An arginine projected from a helix of the target, an anti-sigma factor antagonist from a Gammaproteobacteria bacterium, placing a positive charge beside a patch of leucines and isoleucines.

The target sequence was: MTVWRTRNEPDRHRARRSNARHATPAVLGLTCRQEAPMEIATERDGGTLLLTVSGRIDGLNAHEFQDSATGAIEDADGHVILDFENVSYISSAGLRAVLLIAKTVRERHAQFAVCSLTKLVDEVFRISGFDNIVPIHETRAAAVAAAQR

The 92-residue minibinder began as: MILKVIVKLPNGEILVKRVNLKDPEPVLGGEPMYRFTLEENGIPIEATVLVDGDHALVILRFPDGEVKAFDVPIEEEDEEIVLRVDVNKDNQ

Co-folded model of the target and the binder:
Amino acid sequence: MTVWRTRNEPDRHRARRSNARHATPAVLGLTCRQEAPMEIATERDGGTLLLTVSGRIDGLNAHEFQDSATGAIEDADGHVILDFENVSYISSAGLRAVLLIAKTVRERHAQFAVCSLTKLVDEVFRISGFDNIVPIHETRAAAVAAAQR
Amino acid sequence: MILKVIVKLPNGEILVKRVNLKDPEPVLGGEPMYRFTLEENGIPIEATVLVDGDHALVILRFPDGEVKAFDVPIEEEDEEIVLRVDVNKDNQ
Repeated sequence: MTVWRTRNEPDRHRARRSNARHATPAVLGLTCRQEAPMEIATERDGGTLLLTVSGRIDGLNAHEFQDSATGAIEDADGHVILDFENVSYISSAGLRAVLLIAKTVRERHAQFAVCSLTKLVDEVFRISGFDNIVPIHETRAAAVAAAQR
Repeated sequence: MILKVIVKLPNGEILVKRVNLKDPEPVLGGEPMYRFTLEENGIPIEATVLVDGDHALVILRFPDGEVKAFDVPIEEEDEEIVLRVDVNKDNQ
């Protein structure tokens, strides 16, 4: 399965002429993918950036997730927390995005954590060993408290 | 079908492991996951491989307890699926 760029990118002046006849039905089936989109809400308090993520994180939206999270980070943010309370599913692409976000936060000399994993996502983190790579708190309150110390 | 994992260590040593993909370990959440051990001079390095599309996450647990993760492309060679990890690369 090839990764394709079915973006609604309107680069029509410099269109890449990617009219490849081998395009899959996925381009024509855009309307069949009407699951609720992944959403990110941003809150900031006292040098802590809190990102509340909702939905599923998969190969279709992992880049958007990563870009949105890293784009929200400001120089004054000493702590960045991903709140996964409303994340029902995460793929390997989603885990990769979390890893790259964590790396970005570290490069800015800030602290990174994830909190409120659902049972299913928590098990994925534990089974993969990902819980040894990123700090995890059981609750938002715990993550915020750790950030204030 | 064979997953060939090639790991270049900081000391330059190259470890190669072949894993039969016929019977992957069960993964809650539906992600295929493969776990195995690599050895350097009889000392184990634990590996976890998560495959998604044309990339894989390779998570290595070293004997000193350090854990590193690598995002690598999936390559095909001679009907084998190949993952190449260079621990010295700034992928982490």

All structures and binding effects described here were computed, and would need testing at the bench.

That arginine, Arg96, formed a salt bridge with the binder's Asp71. Binder strands lay across target Leu95, Leu99, Ile127 and Ile133, while a loop reached toward Tyr89 and Glu123. Each mutant was built from, and compared with, the incumbent, the best design up to that point.

## Mutant 1: Asp52 and Asn91

The binder received lysine in place of Asp52 and glutamate in place of Asn91. The aspartate had contacted target Ser92 and Ala93, hydrogen-bonding to the latter's backbone; the asparagine had grazed Lys103. The mutant was predicted to bind far worse. No reliable complex emerged. Repulsion between lysine and target Arg96 was one possibility, but neither swap was isolated.

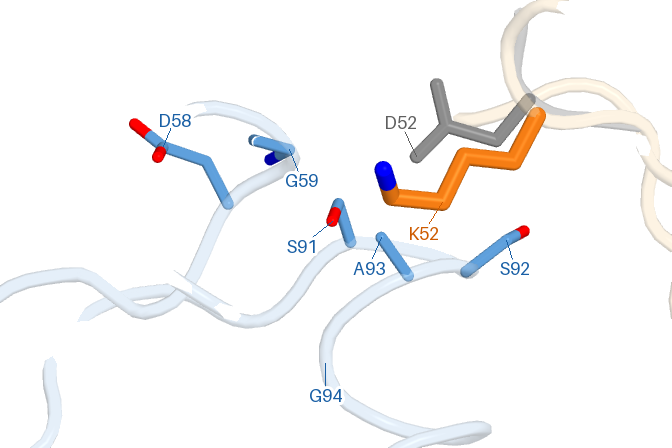
Lysine (orange) in place of Asp52 (gray), overlaid on the earlier pose near target Ser91, Ser92 and Ala93 (blue). Here and below, any dashes link polar atoms that lie close in one sampled model; some don't hold up in repeat predictions, and the text doesn't count them.

## Mutant 2: Arg61 and Ala69

Lysine in place of Arg61, which had brushed target Asn132, accompanied asparagine in place of Ala69, which had rested on Leu99. The pair came out behind in the prediction. The binder could not be placed with confidence; perhaps a larger, polar amide suited the leucine poorly.

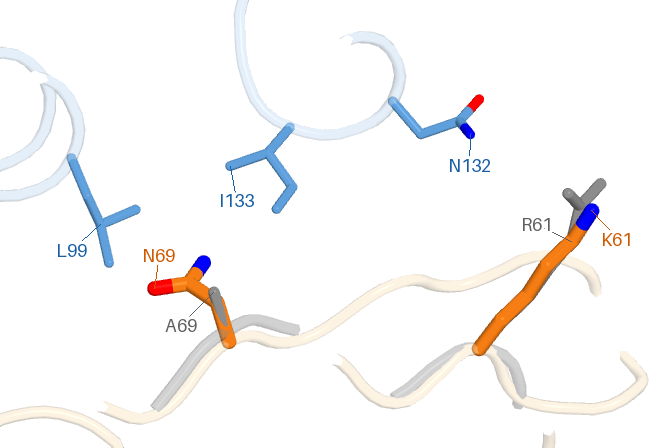
Lysine in place of Arg61 and asparagine in place of Ala69, overlaid on the earlier pose near target Leu99, Asn132 and Ile133.

## Mutant 3: Asp90

Glutamate in place of Asp90 lengthened a loop residue that had scarcely reached target Lys103. Predicted binding stayed about the same, and the swap was not kept. The glutamate found no lasting partner, and binder Glu31 lost its hydrogen bond to target Tyr89 without evident cost.

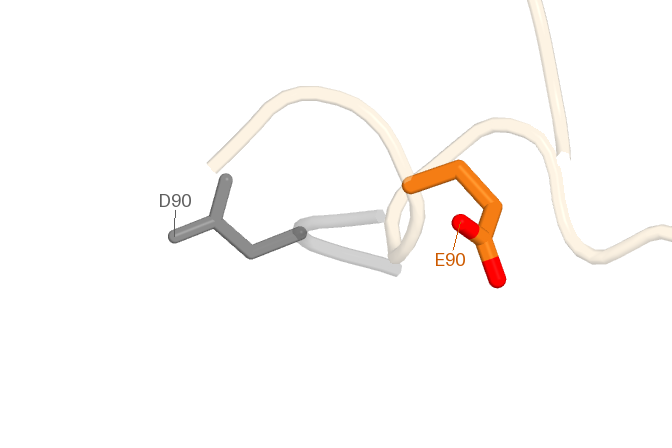
Glutamate in place of Asp90, with the old binder overlaid on the new pose.

## Mutant 4: Leu50 and Asp90

This mutant carried histidine in place of Leu50, a strand residue lying against target Ser92, and proline in place of Asp90, near Lys103. The combination was computed to be unfavorable. Its binding geometry was uncertain, and either a polar ring in the interface or a stiffened loop could have been responsible.

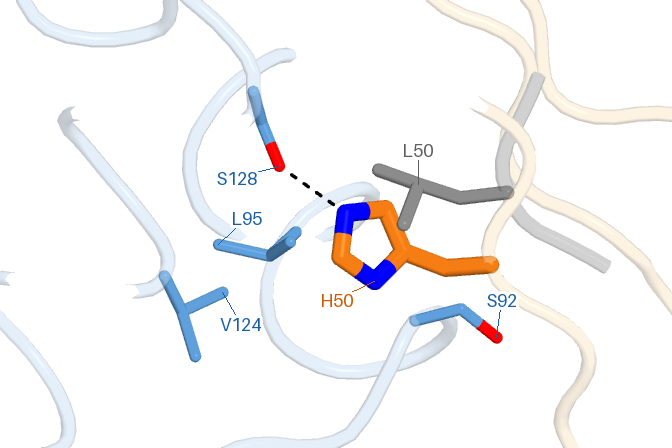
Histidine in place of Leu50, with target Ser92, Leu95, Val124 and Ser128.

## Mutant 5: Gly29

Tyrosine in place of Gly29 added a side chain where the binder's loop had only skimmed target Tyr89 and Leu120. The mutant was predicted to bind better and became the incumbent. The ring settled against target Tyr89, Leu120 and Val124, and the tyrosine hydrogen-bonded to Glu123 and the Leu120 backbone. It probably helped by engaging surface that glycine could hardly reach.

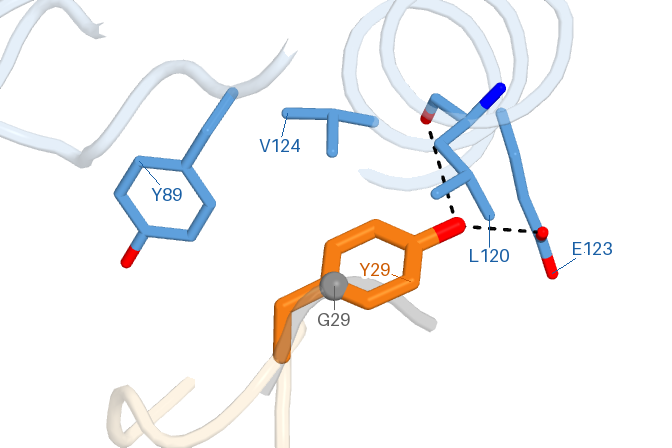
Tyrosine in place of Gly29, with target Tyr89, Leu120, Glu123 and Val124.

## Mutant 6: Tyr29 and Ala69

Glutamate in place of Tyr29 removed that ring from target Tyr89, Leu120 and Val124, while methionine in place of Ala69 enlarged a residue facing Leu99 and Ile133. Together they came out far behind in the prediction. With no dependable complex, lost ring contacts could not be distinguished from crowding by methionine.

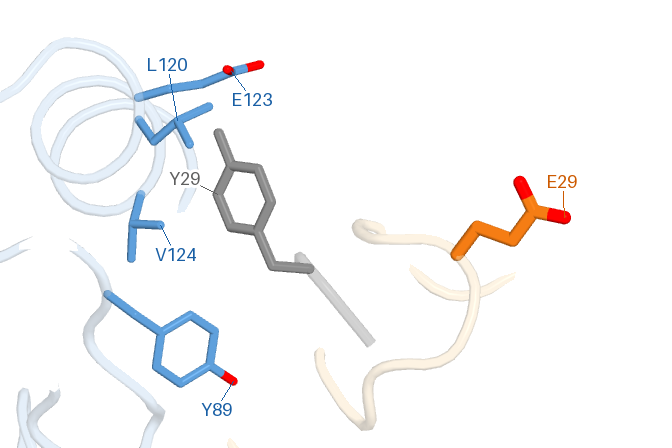
Glutamate in place of Tyr29, overlaid on the earlier pose near target Tyr89, Leu120 and Glu123.

## Mutant 7: Arg61 and Asp90

The swaps were glutamate in place of Arg61, lightly touching target Gly129 and Asn132, and proline in place of Asp90, lightly touching Lys103. This binder was predicted to bind worse. Its placement was unresolved, and such faint original contacts offered no explanation.

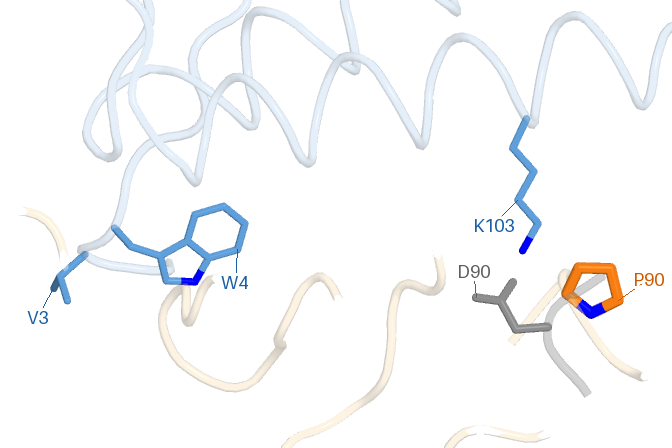
Proline in place of Asp90, with target Val3, Trp4 and Lys103.

## Mutant 8: Leu50

Lysine in place of Leu50 put a charge on the strand position against target Ser92. The swap was computed to be strongly unfavorable, and no convincing complex formed. Charged and polar groups are costly to remove from water, so a need for a nonpolar side chain would fit both this result and the earlier histidine mutant.

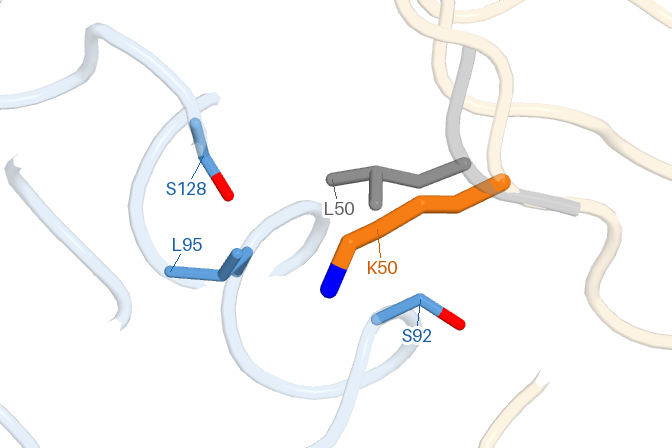
Lysine in place of Leu50, with target Ser92, Leu95 and Ser128.

## Mutant 9: Ala69

Isoleucine in place of Ala69 added hydrocarbon opposite target Leu99 and Ile133. The mutant was predicted to bind far worse and had no well-defined position on the target. Since isoleucine matched its neighbors' nonpolar character, size was the likely problem. A tight space would also fit the asparagine and methionine mutants.

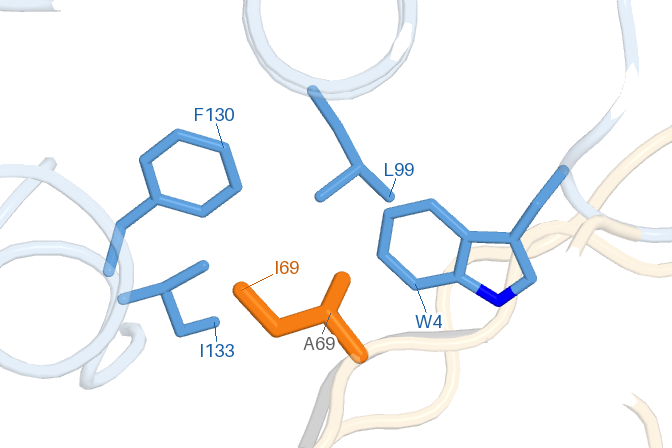
Isoleucine in place of Ala69, overlaid on the earlier pose near target Leu99, Phe130 and Ile133.

## Mutant 10: Leu28

Proline in place of Leu28 altered a loop residue resting on target Val124 and Ile127. The prediction was essentially level, so the incumbent stayed. Proline lay against target Glu123 and Ile127, apparently trading one contact for a comparable one.

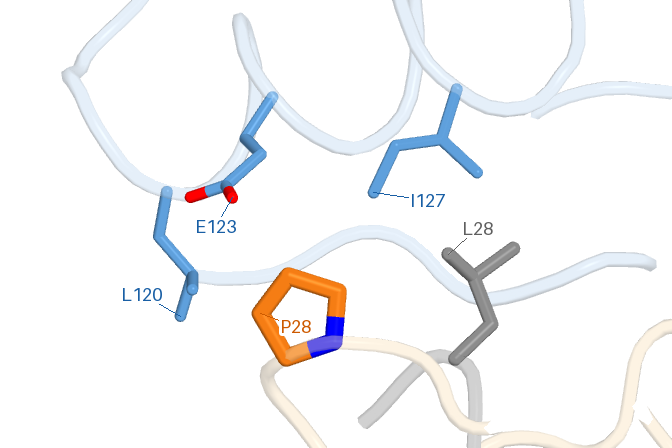
Proline in place of Leu28, with the old binder overlaid on the new pose near target Leu120, Glu123 and Ile127.

## Mutant 11: Val27 and Gln92

Leucine in place of Val27, which had no steady partner, came with serine in place of Gln92, whose backbone had hydrogen-bonded to target Arg106. The mutant came out ahead in the prediction, and both swaps were kept. Leucine reached target Ile127, while serine only grazed Arg106. Binder Leu28 and Ile59 lost contact with target Ile127 and Ile133, respectively. The longer leucine may have improved the loop's fit, though its contribution was not isolated.

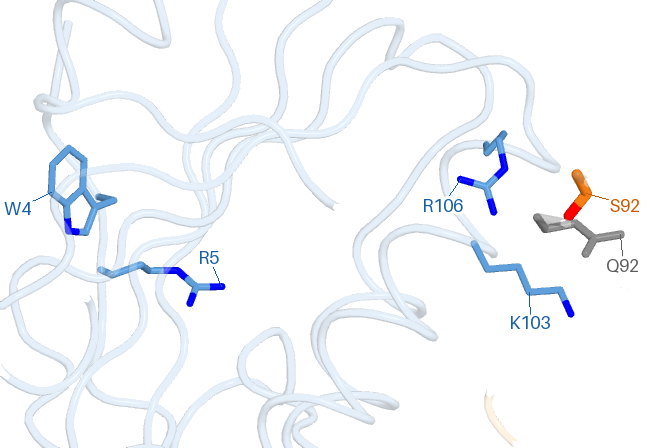
Serine in place of binder Gln92, with target Trp4, Arg5, Lys103 and Arg106.

## Mutant 12: Asp52

Phenylalanine in place of Asp52 removed an acid that touched target Ser92 and Ala93 and by now formed a salt bridge with Arg96. Computed binding hardly changed, and the swap was set aside. The ring contacted all three residues, so packing against arginine may have compensated for the lost charge pair.

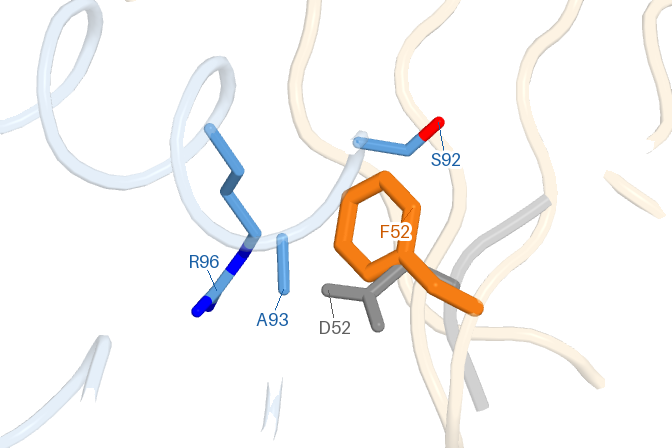
Phenylalanine in place of Asp52, with target Ser92, Ala93 and Arg96.

## Mutant 13: Glu25

Lysine in place of Glu25 reversed the charge of a loop residue with no persistent target contact. The swap was computed to be favorable and joined the incumbent. Lysine found no partner either, although binder Leu28 gained contact with target Leu120 and binder Asp52 left target Ser92. These contacts did not clearly explain the gain.

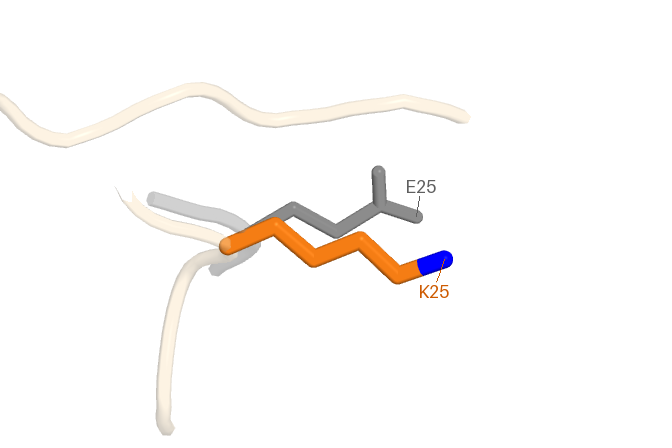
Lysine in place of Glu25, with no target residue near enough to show.

## Mutant 14: Leu28 and Leu57

Glutamate in place of Leu28 was paired with isoleucine in place of Leu57. The first leucine had touched target Leu120 and Val124, the second Leu95 and Phe130. The mutant came out far behind in the prediction. Isoleucine kept both partners and added target Arg96, whereas glutamate sat near the like-charged Glu123. Repulsion and lost nonpolar contact at position 28 were plausible causes, though isoleucine could not be excluded.

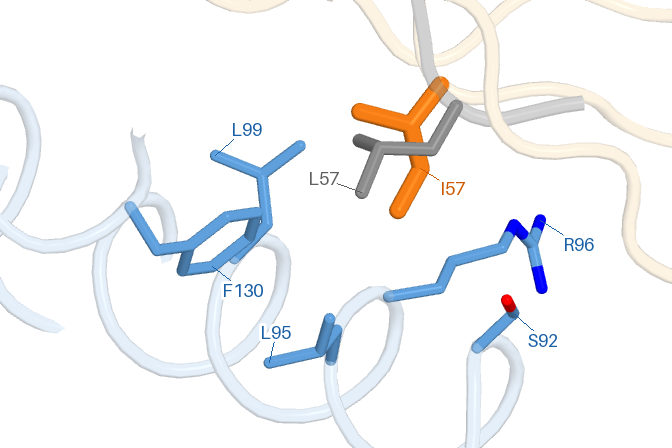
Isoleucine in place of Leu57, with target Leu95, Arg96 and Phe130.

## Mutant 15: Phe70 and Asp71

The binder took glycine in place of Phe70, which had brushed target Leu99, and tryptophan in place of Asp71, which had touched Leu100 and paired with Arg96. It was predicted to bind far worse. The binder shifted, leaving glycine without a partner and tryptophan against target Ser92, Ala93 and Arg96. Binder Asp52 also lost its salt bridge. Depriving the arginine of both acids was probably costly, and glycine may have weakened the strand.

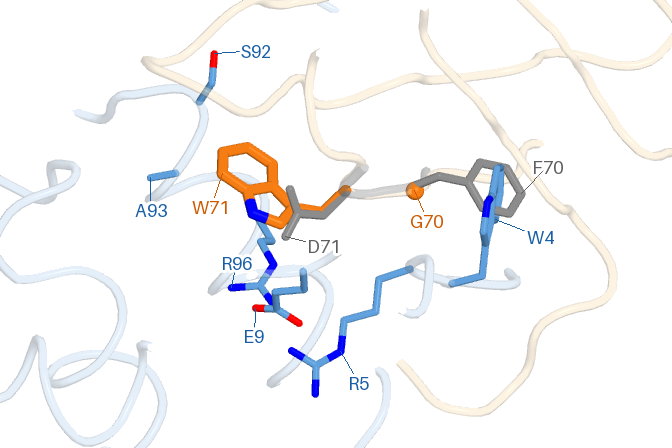
Glycine in place of Phe70 and tryptophan in place of Asp71, with the old binder overlaid on the new pose near target Ser92, Ala93 and Arg96.

## Mutant 16: Leu28 and Glu31

Proline in place of Leu28, then against target Leu120 and Val124, accompanied phenylalanine in place of Glu31, which had touched target Ser91 and hydrogen-bonded to the side chain and backbone of target Ser92. The pair was computed to be highly unfavorable. Proline kept its predecessor's partners and added Glu123; phenylalanine met Tyr89 and Ser91 without hydrogen bonds. The salt bridge from binder Asp52 to target Arg96 also disappeared. Because proline alone had been neutral earlier, suspicion fell on phenylalanine.

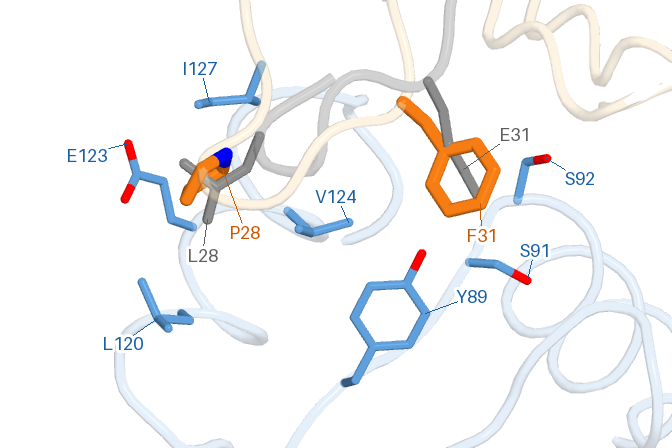
Proline in place of Leu28 and phenylalanine in place of Glu31, with target Tyr89, Ser91, Ser92 and Leu120.

## Mutant 17: Leu28 and Tyr29

Proline in place of Leu28 was combined with glutamate in place of Tyr29. Both old residues had touched target Val124, with leucine also on Leu120 and tyrosine on Tyr89. The mutant came out ahead in the prediction and replaced the incumbent. Proline covered target Leu120, Glu123 and Val124. Glutamate formed a salt bridge with target Arg56 and lay against Tyr89, hydrogen-bonding to it through its own backbone. The new charge pair may have helped, perhaps positioned by proline. In hindsight, methionine looked the likelier liability in mutant 6.

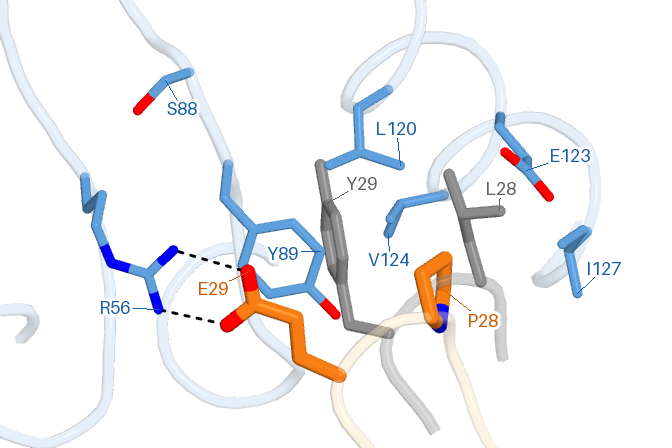
Proline in place of Leu28 and glutamate in place of Tyr29, with target Arg56, Tyr89, Leu120 and Glu123.

## Mutant 18: Ile59

Threonine in place of Ile59 changed a strand residue nestled against target Ser128 and Phe130. The mutant was predicted to bind far worse. No trustworthy arrangement remained, suggesting that the smaller, more polar side chain covered this surface inadequately.

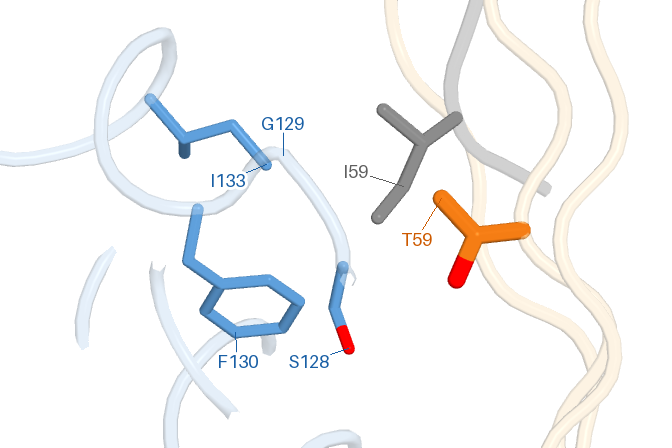
Threonine in place of Ile59, with target Ser128, Phe130 and Ile133.

## What the predictions favored

The best design was mutant 17, predicted to bind far better than the start. It carried Lys25, Leu27, Pro28, Glu29 and Ser92 as its changes.

Its sequence was: MILKVIVKLPNGEILVKRVNLKDPKPLPEGEPMYRFTLEENGIPIEATVLVDGDHALVILRFPDGEVKAFDVPIEEEDEEIVLRVDVNKDNS

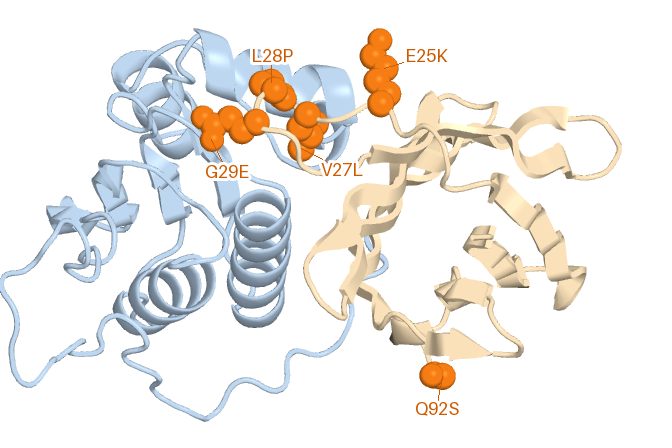
The final complex, with the target pale blue, the binder pale orange and side chains differing from the start as orange spheres.

The predictions favored a nonpolar strand surface on the binder: Met33, Leu57, Ile59, Val67 and Ala69 covering target Leu95, Leu99, Ile127, Phe130 and Ile133, with leucine retained at position 50. Position 69 did best small. Extra bulk there, lysine at 50 and threonine at 59 each carried a large predicted penalty.

Around that core, they favored acids facing the target's arginines, with binder Asp52 and Asp71 at Arg96 and Glu29 at Arg56, although position 52 also tolerated phenylalanine. In the binder's loop, the preferred designs had leucine at 27, proline or leucine at 28, a side chain at 29 able to reach target Tyr89, and glutamate at 31 beside target Ser91. Less certainly, because the evidence came from paired swaps, the predictions argued against an acid near target Glu123, a lysine near target Arg96, and aromatic replacements for binder Glu31 or Asp71.